Scientist: The target is the bacterial DNA replication and repair protein RuvA, with this sequence: MLNIRAPHVWIVRVQGESMRDAGIYDGGVLIVDRSITARTGQIVLAYVDNQPLVKRLAKAPDDRWLLESAHPDYKTITPDQYGSIDVFGVVTWDLTKHVR

The starting nanobody, numbered sequentially along its chain, is: QVQLVESGGGLAKPGGSLRLSCVATGTISSINDGGWYRQAPGKDRELVAEITADGSTQYADSVKGRFTISRDDAKNAVYLQMSDLKSEDTAVYYCNIILVGRSPNVDMFNDYWGQGTRVTVSS

In silico complex, binder last:
Amino acid sequence: MLNIRAPHVWIVRVQGESMRDAGIYDGGVLIVDRSITARTGQIVLAYVDNQPLVKRLAKAPDDRWLLESAHPDYKTITPDQYGSIDVFGVVTWDLTKHVR
Amino acid sequence: QVQLVESGGGLAKPGGSLRLSCVATGTISSINDGGWYRQAPGKDRELVAEITADGSTQYADSVKGRFTISRDDAKNAVYLQMSDLKSEDTAVYYCNIILVGRSPNVDMFNDYWGQGTRVTVSS
């Protein structure tokens, strides 16, 4: 159920192709919900060294977050590659072509 | 924390003028869109005026030629100049601002509403 009026709900326009194989394209519009506790396998907006990125969340063997892309040319971001990570919110909807 | 600071409402006589202001504070994000909505007792909230990122404006038919929306991006503010006020303009007026934070990988939009400013037009 789409609820865009809540203060924890953000609209995010994506730039680039790193999540193409998850159906998220350049210029795509996402609904991001900050009230949901992020879990492995979900697509999230996360700040990685203060840069916001849209990636799939996964766990490293040491229980730290991995950030997976959905595109063959984009590498997984591993814990050794970031100094800080803050999961901003969980992507709940992907709206294409007709989103404001 | 973002806050919308509304001002300029109050009591006016028919034919009078008021200027509503709405300033977004607590953010470095920019206004993408701004607008004013109103709600009279017993009625649904309706759009009065909006102004988009490119400066385009739209107005409800009931206010065209009497109301002017404008924006000041340096102040993160949206204004509604209300002229030739009529009794049917009596309502609570709500500011709506969509802010955008831009980055190389995403643009992030959030929608903010003011608490409402009462405008009463009576003789």

Colleague: Every structure and every effect on binding here is computed rather than measured.

Scientist: Consider V106E, in the nanobody's CDR3 loop. Is it predicted to raise, lower or preserve binding?

Colleague: To lower it sharply. The binder's Val106 rests against the target's Val12 and Pro52, whereas the glutamate variant cannot be placed on the target with any certainty. The likely reason is that a charged group would have to shed its water to enter a nonpolar site. The starting design remains the reference, our best so far.

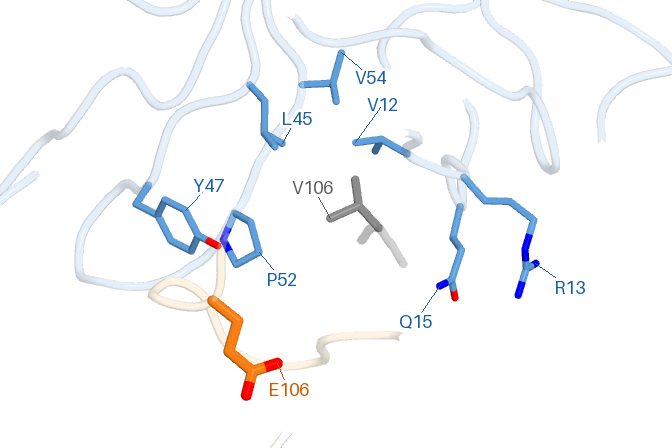
V106E laid onto the earlier design's pose, with the old side chain in gray, the new one in orange and target residues, including Val12 and Pro52, in blue. The close-ups each come from a single predicted structure, whose polar contacts are dashed; the text goes by what most predictions agree on, which may be fewer bonds.

Scientist: Is the N110S variant, also in CDR3, predicted to bind the target more strongly?

Colleague: No, it is predicted to bind more weakly. The binder's Asn110 lies against Trp10, on a strand of the target, and serine only grazes that residue. The shorter side chain probably covers too little of the broad tryptophan ring, so asparagine stays.

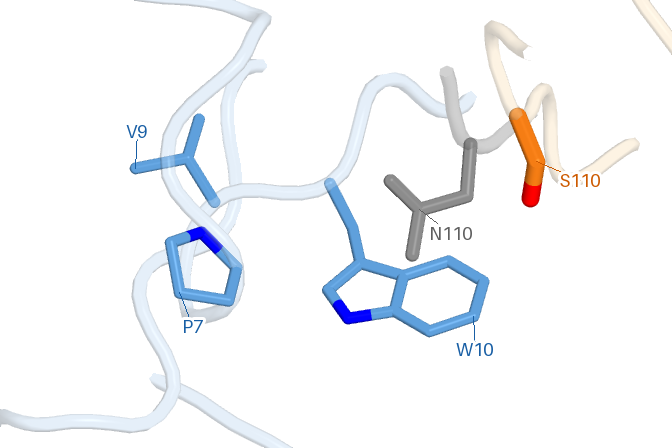
N110S beside the target's Pro7, Val9 and Trp10.

Scientist: Should N105M/F109M be considered a downgrade from the reference?

Colleague: Yes, a large predicted downgrade. In the reference, the binder's Asn105 makes a main-chain hydrogen bond with the target's Gln15 and leans on its Leu53. The binder's Phe109 pairs its backbone with the target's Ile11 and lies across both Ile11 and Arg13. With the methionines, no reliable binding arrangement emerges. Trading a rigid ring for a flexible chain could be costly, but the mutations come together and neither can be singled out. Both are dropped.

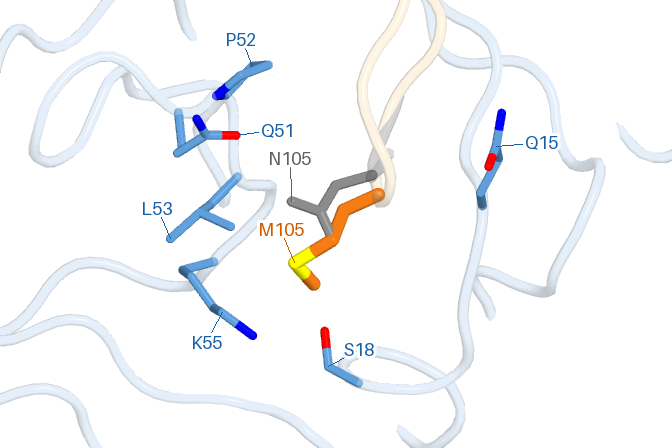
The N105M mutation, with target residues including Gln15, Pro52 and Leu53.

Scientist: Would I98F be expected to bind less well than the reference?

Colleague: Yes, much weaker binding is predicted. The binder's Ile98, early in CDR3, has no consistent contact with the target, yet phenylalanine there leaves the position of the whole nanobody uncertain. The contacts don't explain this. A bulky, rigid ring might disturb how the loop sits, but that is conjecture. We keep isoleucine.

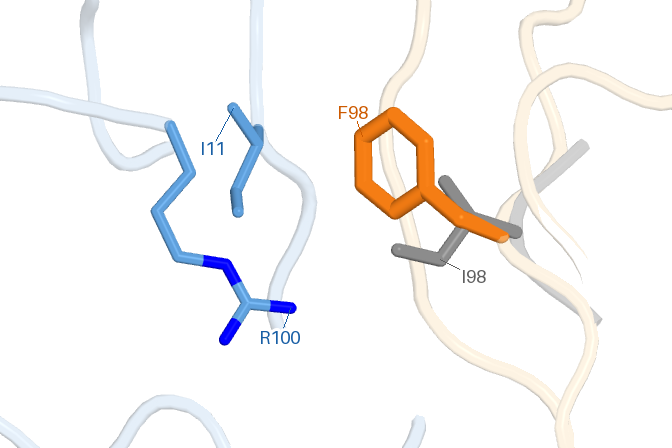
I98F laid onto the earlier design's pose, with the target's Ile11 and Arg100.

Scientist: How would you characterise the outcome of R102K?

Colleague: Predicted binding is essentially unchanged. The binder's Arg102, in CDR3, sits near the target's Arg13, putting positive charges close together. Lysine keeps the charge but makes no lasting contact with the target. Easing that encounter brings no evident benefit, which suggests it costs little to begin with. The reference keeps arginine.

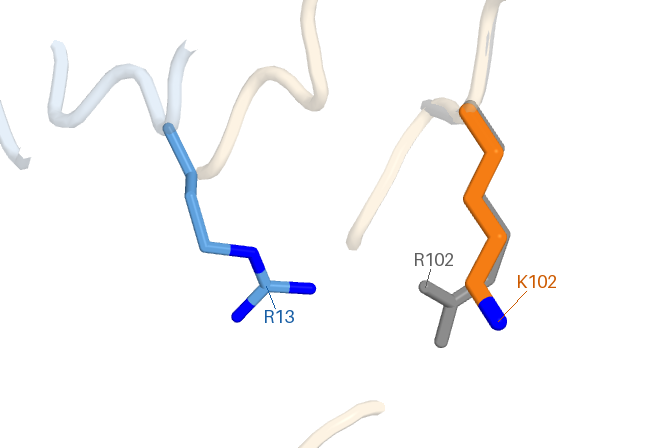
R102K with the target's Arg13.

Scientist: Does I98E/N110L enhance predicted binding?

Colleague: No, it is predicted to reduce binding greatly, and the variant finds no dependable placement. The pair adds a charge at binder position 98, where isoleucine has no regular target partner. It also replaces the binder's Asn110, which touches the target's Trp10, with a side chain that cannot hydrogen bond. Either mutation could be responsible, or both, and neither is kept.

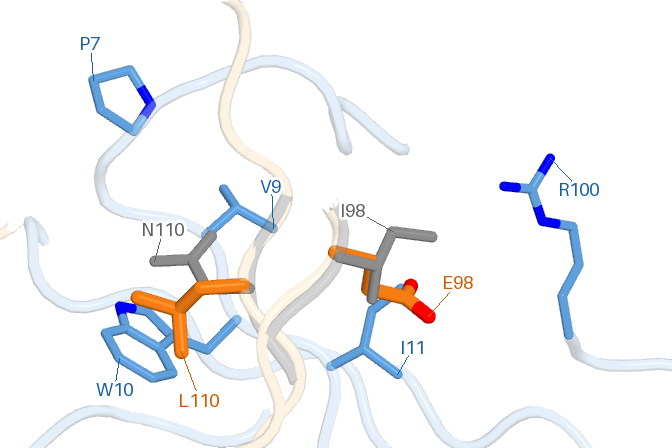
I98E/N110L laid onto the earlier design's pose, with target residues including Trp10 and Ile11.

Scientist: Take N110H. Does predicted binding rise, fall or hold?

Colleague: It rises substantially. Asparagine simply lies against the target's Trp10. Histidine keeps that contact, extends to the target's Pro7 and hydrogen bonds to the backbone of Pro7 and Val9. Its compact ring offers a flat face for packing and nitrogens for hydrogen bonding, which seems to suit a spot where nonpolar rings sit beside available backbone groups. This variant becomes the reference.

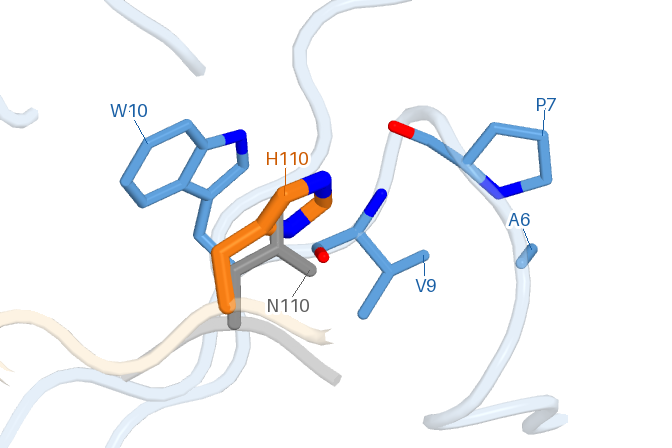
N110H among the target's Ala6, Pro7, Val9 and Trp10.

Scientist: Is N105Y expected to bind more strongly than that?

Colleague: No, it appears comparable. Like the binder's Asn105, tyrosine makes the main-chain hydrogen bond with the target's Gln15 and touches Leu53, and it also reaches the target's Gln51. A bond between backbones needs no particular side chain, which may be why the swap is tolerated. The extra contact brings no clear gain, so it is not adopted.

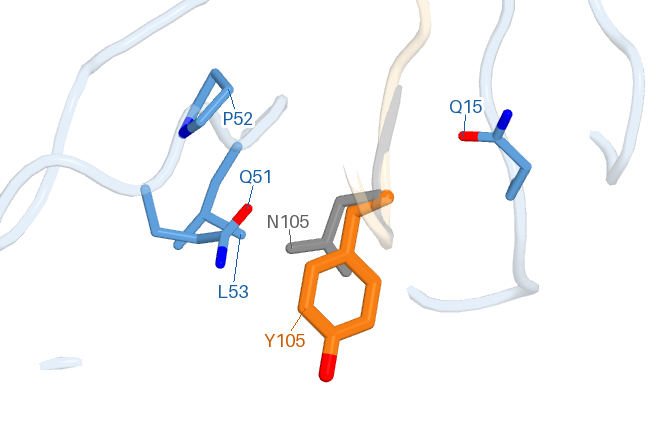
N105Y with the target's Gln15, Gln51, Pro52 and Leu53.

Scientist: Would F109I count as a downgrade?

Colleague: Yes, it is a predicted downgrade. Isoleucine preserves the backbone pairing and side-chain contact with the target's Ile11, but lacks phenylalanine's contact with the target's Arg13. That arginine also loses a salt bridge to the binder's Asp107 and is no longer close to the binder's Arg102. I would infer that a flat aromatic ring fits this strand surface better than a short branched chain, though no single lost contact can be blamed. Phe109 stays.

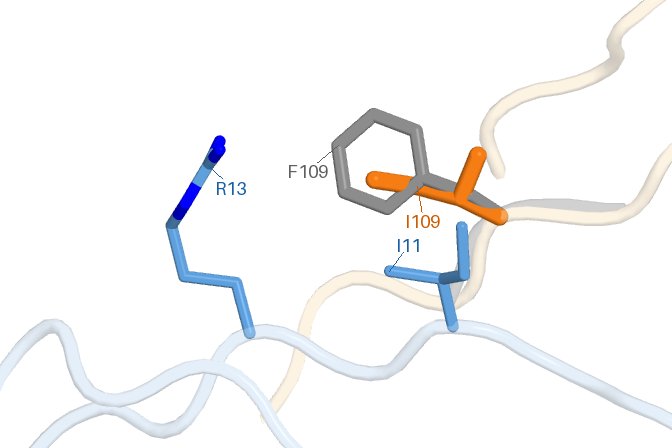
F109I with the target's Ile11 and Arg13.

Scientist: Is weaker binding expected from H110W?

Colleague: Yes, far weaker binding is predicted. The binder's His110 fits against the target's Pro7 and Trp10 while bonding to the nearby backbone, but tryptophan yields no trustworthy model of the complex. Its double ring is probably too large or wrongly shaped to do the same. With serine also faring poorly, this site seems to need a close match in size and polarity. Histidine is retained.

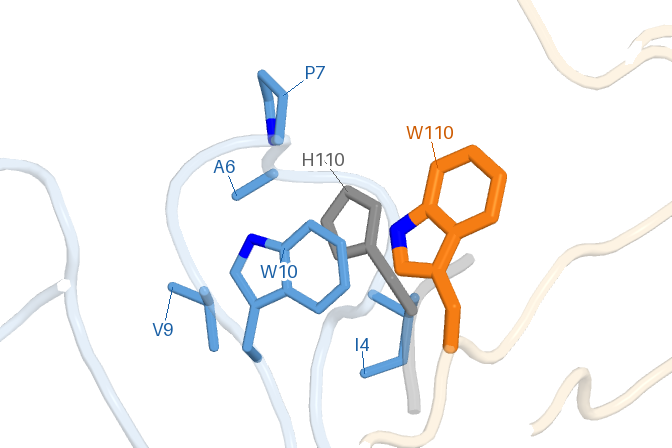
H110W with target residues including Pro7, Val9 and Trp10.

Scientist: Characterise the outcome of I98M/D111F, both in CDR3.

Colleague: Improved binding is predicted. The binder's Asp111 touches the target's Arg5 and forms a salt bridge with it. Phenylalanine gives up that bridge but lies against both Ile4 and Arg5, in a loop near the start of the target chain. The binder's Met98 just brushes the target's Ile11, where isoleucine had no consistent contact. Elsewhere, the binder's framework residue Tyr37 gains a hydrogen bond to Arg5, and its Trp113 gains one to that arginine's backbone.

Scientist: Why might giving up a salt bridge be affordable?

Colleague: Exposed charge pairs often contribute little because water competes for both partners, while a ring can bury nonpolar surface, including the stem of an arginine. That is plausible here, but the credit cannot be divided between the mutations. Both enter the new reference.

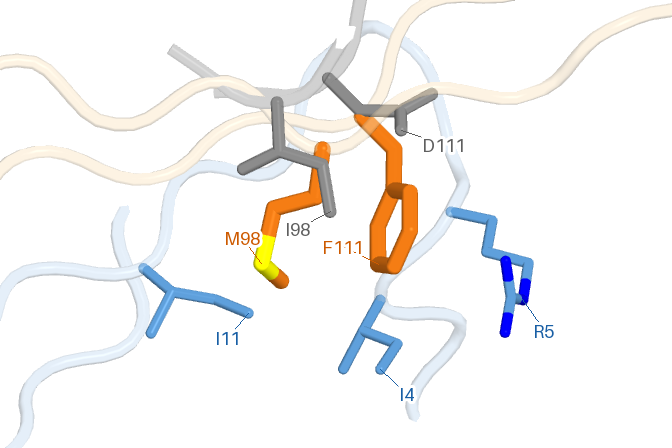
I98M/D111F with the target's Ile4, Arg5 and Ile11.

Scientist: Is N105T/D107W predicted to enhance binding?

Colleague: No, predicted binding is about the same. The binder's Thr105 keeps asparagine's main-chain bond with the target's Gln15 and adds contact and a backbone hydrogen bond with the target's Ser18. At binder position 107, tryptophan keeps the backbone pairing with the target's Arg13. It loses aspartate's hydrogen bond to Gln15 and instead lies against Arg13 and Gln15. The binder's His110 also gains a hydrogen bond to the target's Trp10. Gains and losses may cancel, and the pair is not carried forward.

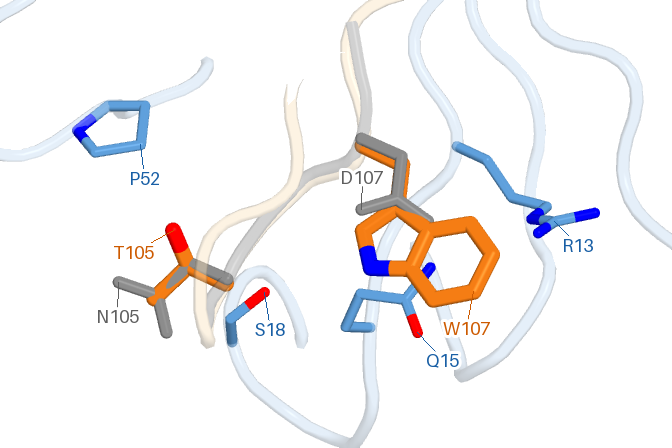
N105T/D107W with the target's Arg13, Gln15, Ser18 and Pro52.

Scientist: Consider D107F alone. Is it expected to raise, lower or preserve binding?

Colleague: To preserve it. Again the backbone pairing with the target's Arg13 survives, and a ring against Arg13 and Gln15 replaces aspartate's hydrogen bond to Gln15. The binder's Ser103 and His110 gain hydrogen bonds to the target's Tyr47 and Trp10 respectively, while the binder's Met108 loses touch with the target's Leu45. Polar and aromatic side chains seem to serve about equally at 107, perhaps because the backbone does the main work. Asp107 remains.

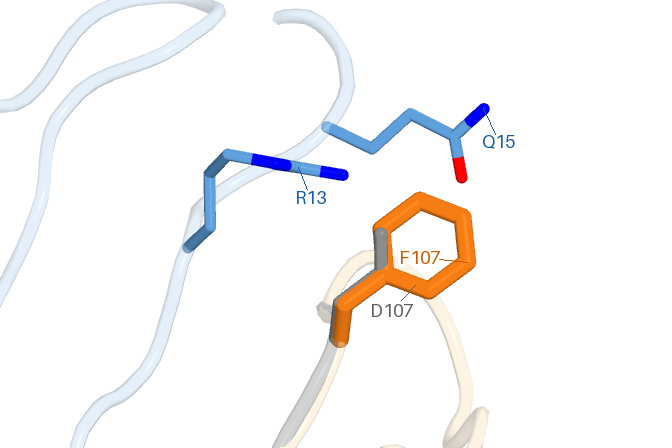
D107F with the target's Arg13 and Gln15.

Scientist: Is G101W predicted to bind more strongly?

Colleague: Yes, it appears to. The binder's Gly101, in CDR3, has no side chain and no persistent target contact, whereas tryptophan settles against the target's Trp10. The binder's Val106 also gains contact with the target's Leu45, although the binder's Trp113 loses its bond to the backbone of the target's Arg5. The large ring probably covers nonpolar surface that glycine leaves unused. This becomes the reference.

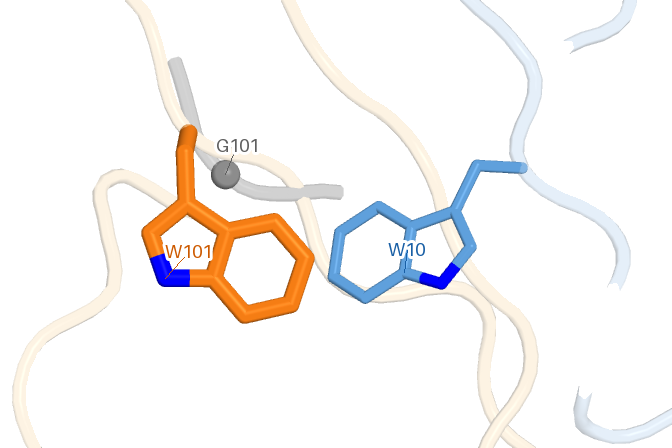
G101W with the target's Trp10.

Scientist: Should we regard F111Y as a downgrade?

Colleague: No, the prediction is essentially a lateral move. Tyrosine lies against the target's Ile4 and Arg5 as the binder's Phe111 does, and adds a hydrogen bond to Arg5. That bond may only replace one with water, leaving the shared ring as the useful feature. We stay with phenylalanine.

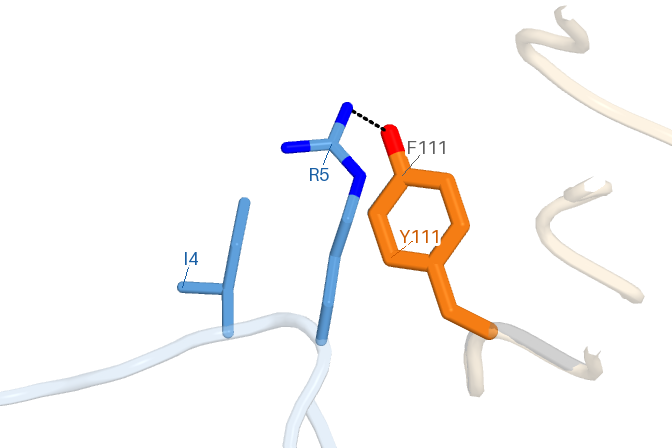
F111Y with the target's Ile4 and Arg5.

Scientist: Would F109Y be expected to bind less well?

Colleague: No, comparable binding is predicted. Tyrosine keeps the backbone pairing and side-chain contact with the target's Ile11, but not phenylalanine's contact with the target's Arg13. Isoleucine lacks that same contact and fares worse, so the aromatic shape seems more important than touching Arg13. The reference is unchanged.

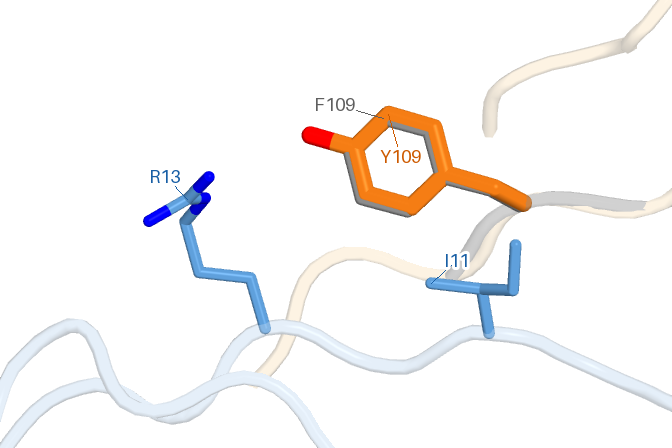
F109Y with the target's Ile11 and Arg13.

Scientist: Which design comes out best overall?

Colleague: The one carrying I98M/G101W/N110H/D111F. It is predicted to bind far better than the start, with a confidently modelled interface, and its sequence is: QVQLVESGGGLAKPGGSLRLSCVATGTISSINDGGWYRQAPGKDRELVAEITADGSTQYADSVKGRFTISRDDAKNAVYLQMSDLKSEDTAVYYCNIMLVWRSPNVDMFHFYWGQGTRVTVSS

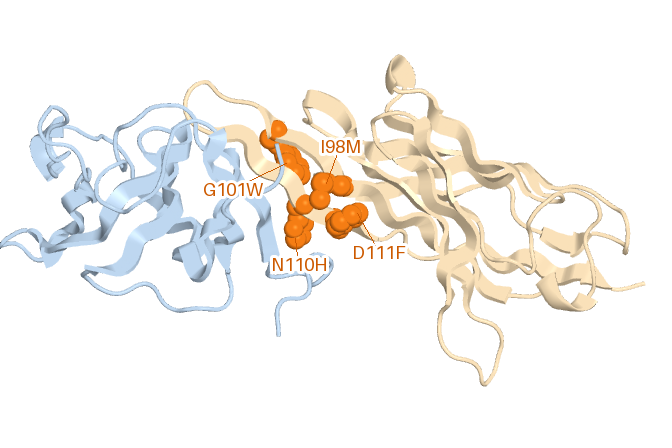
The whole final complex, with the target in pale blue, the binder in pale orange and side chains that differ from the start as orange spheres.

Scientist: So what does this target want from a binder?

Colleague: The predictions favor a CDR3 that runs along the target like an added strand, with the backbones of binder positions 105, 107 and 109 bonded to the target's Gln15, Arg13 and Ile11. Between them sit nonpolar binder side chains: Val106 against the target's Val12, Leu45 and Pro52, and Met108, which no trial varies, against its Trp10, Leu45, Tyr47 and Phe88.

They also favor rings on the binder: tryptophan at 101 against the target's Trp10, phenylalanine or tyrosine at 109 over its Ile11, and histidine at 110, combining contact with its Pro7 and Trp10 with bonds to its backbone. Either phenylalanine or tyrosine suits 111, beside the target's Ile4 and Arg5, though that gain is seen only together with Met98.

Binder positions 102, 105 and 107 tolerate some substitutions without predicted benefit, so extra contacts alone are no guarantee. The predictions argue against glutamate at 106, phenylalanine at 98, isoleucine at 109, and a side chain as small as serine or as large as tryptophan at 110.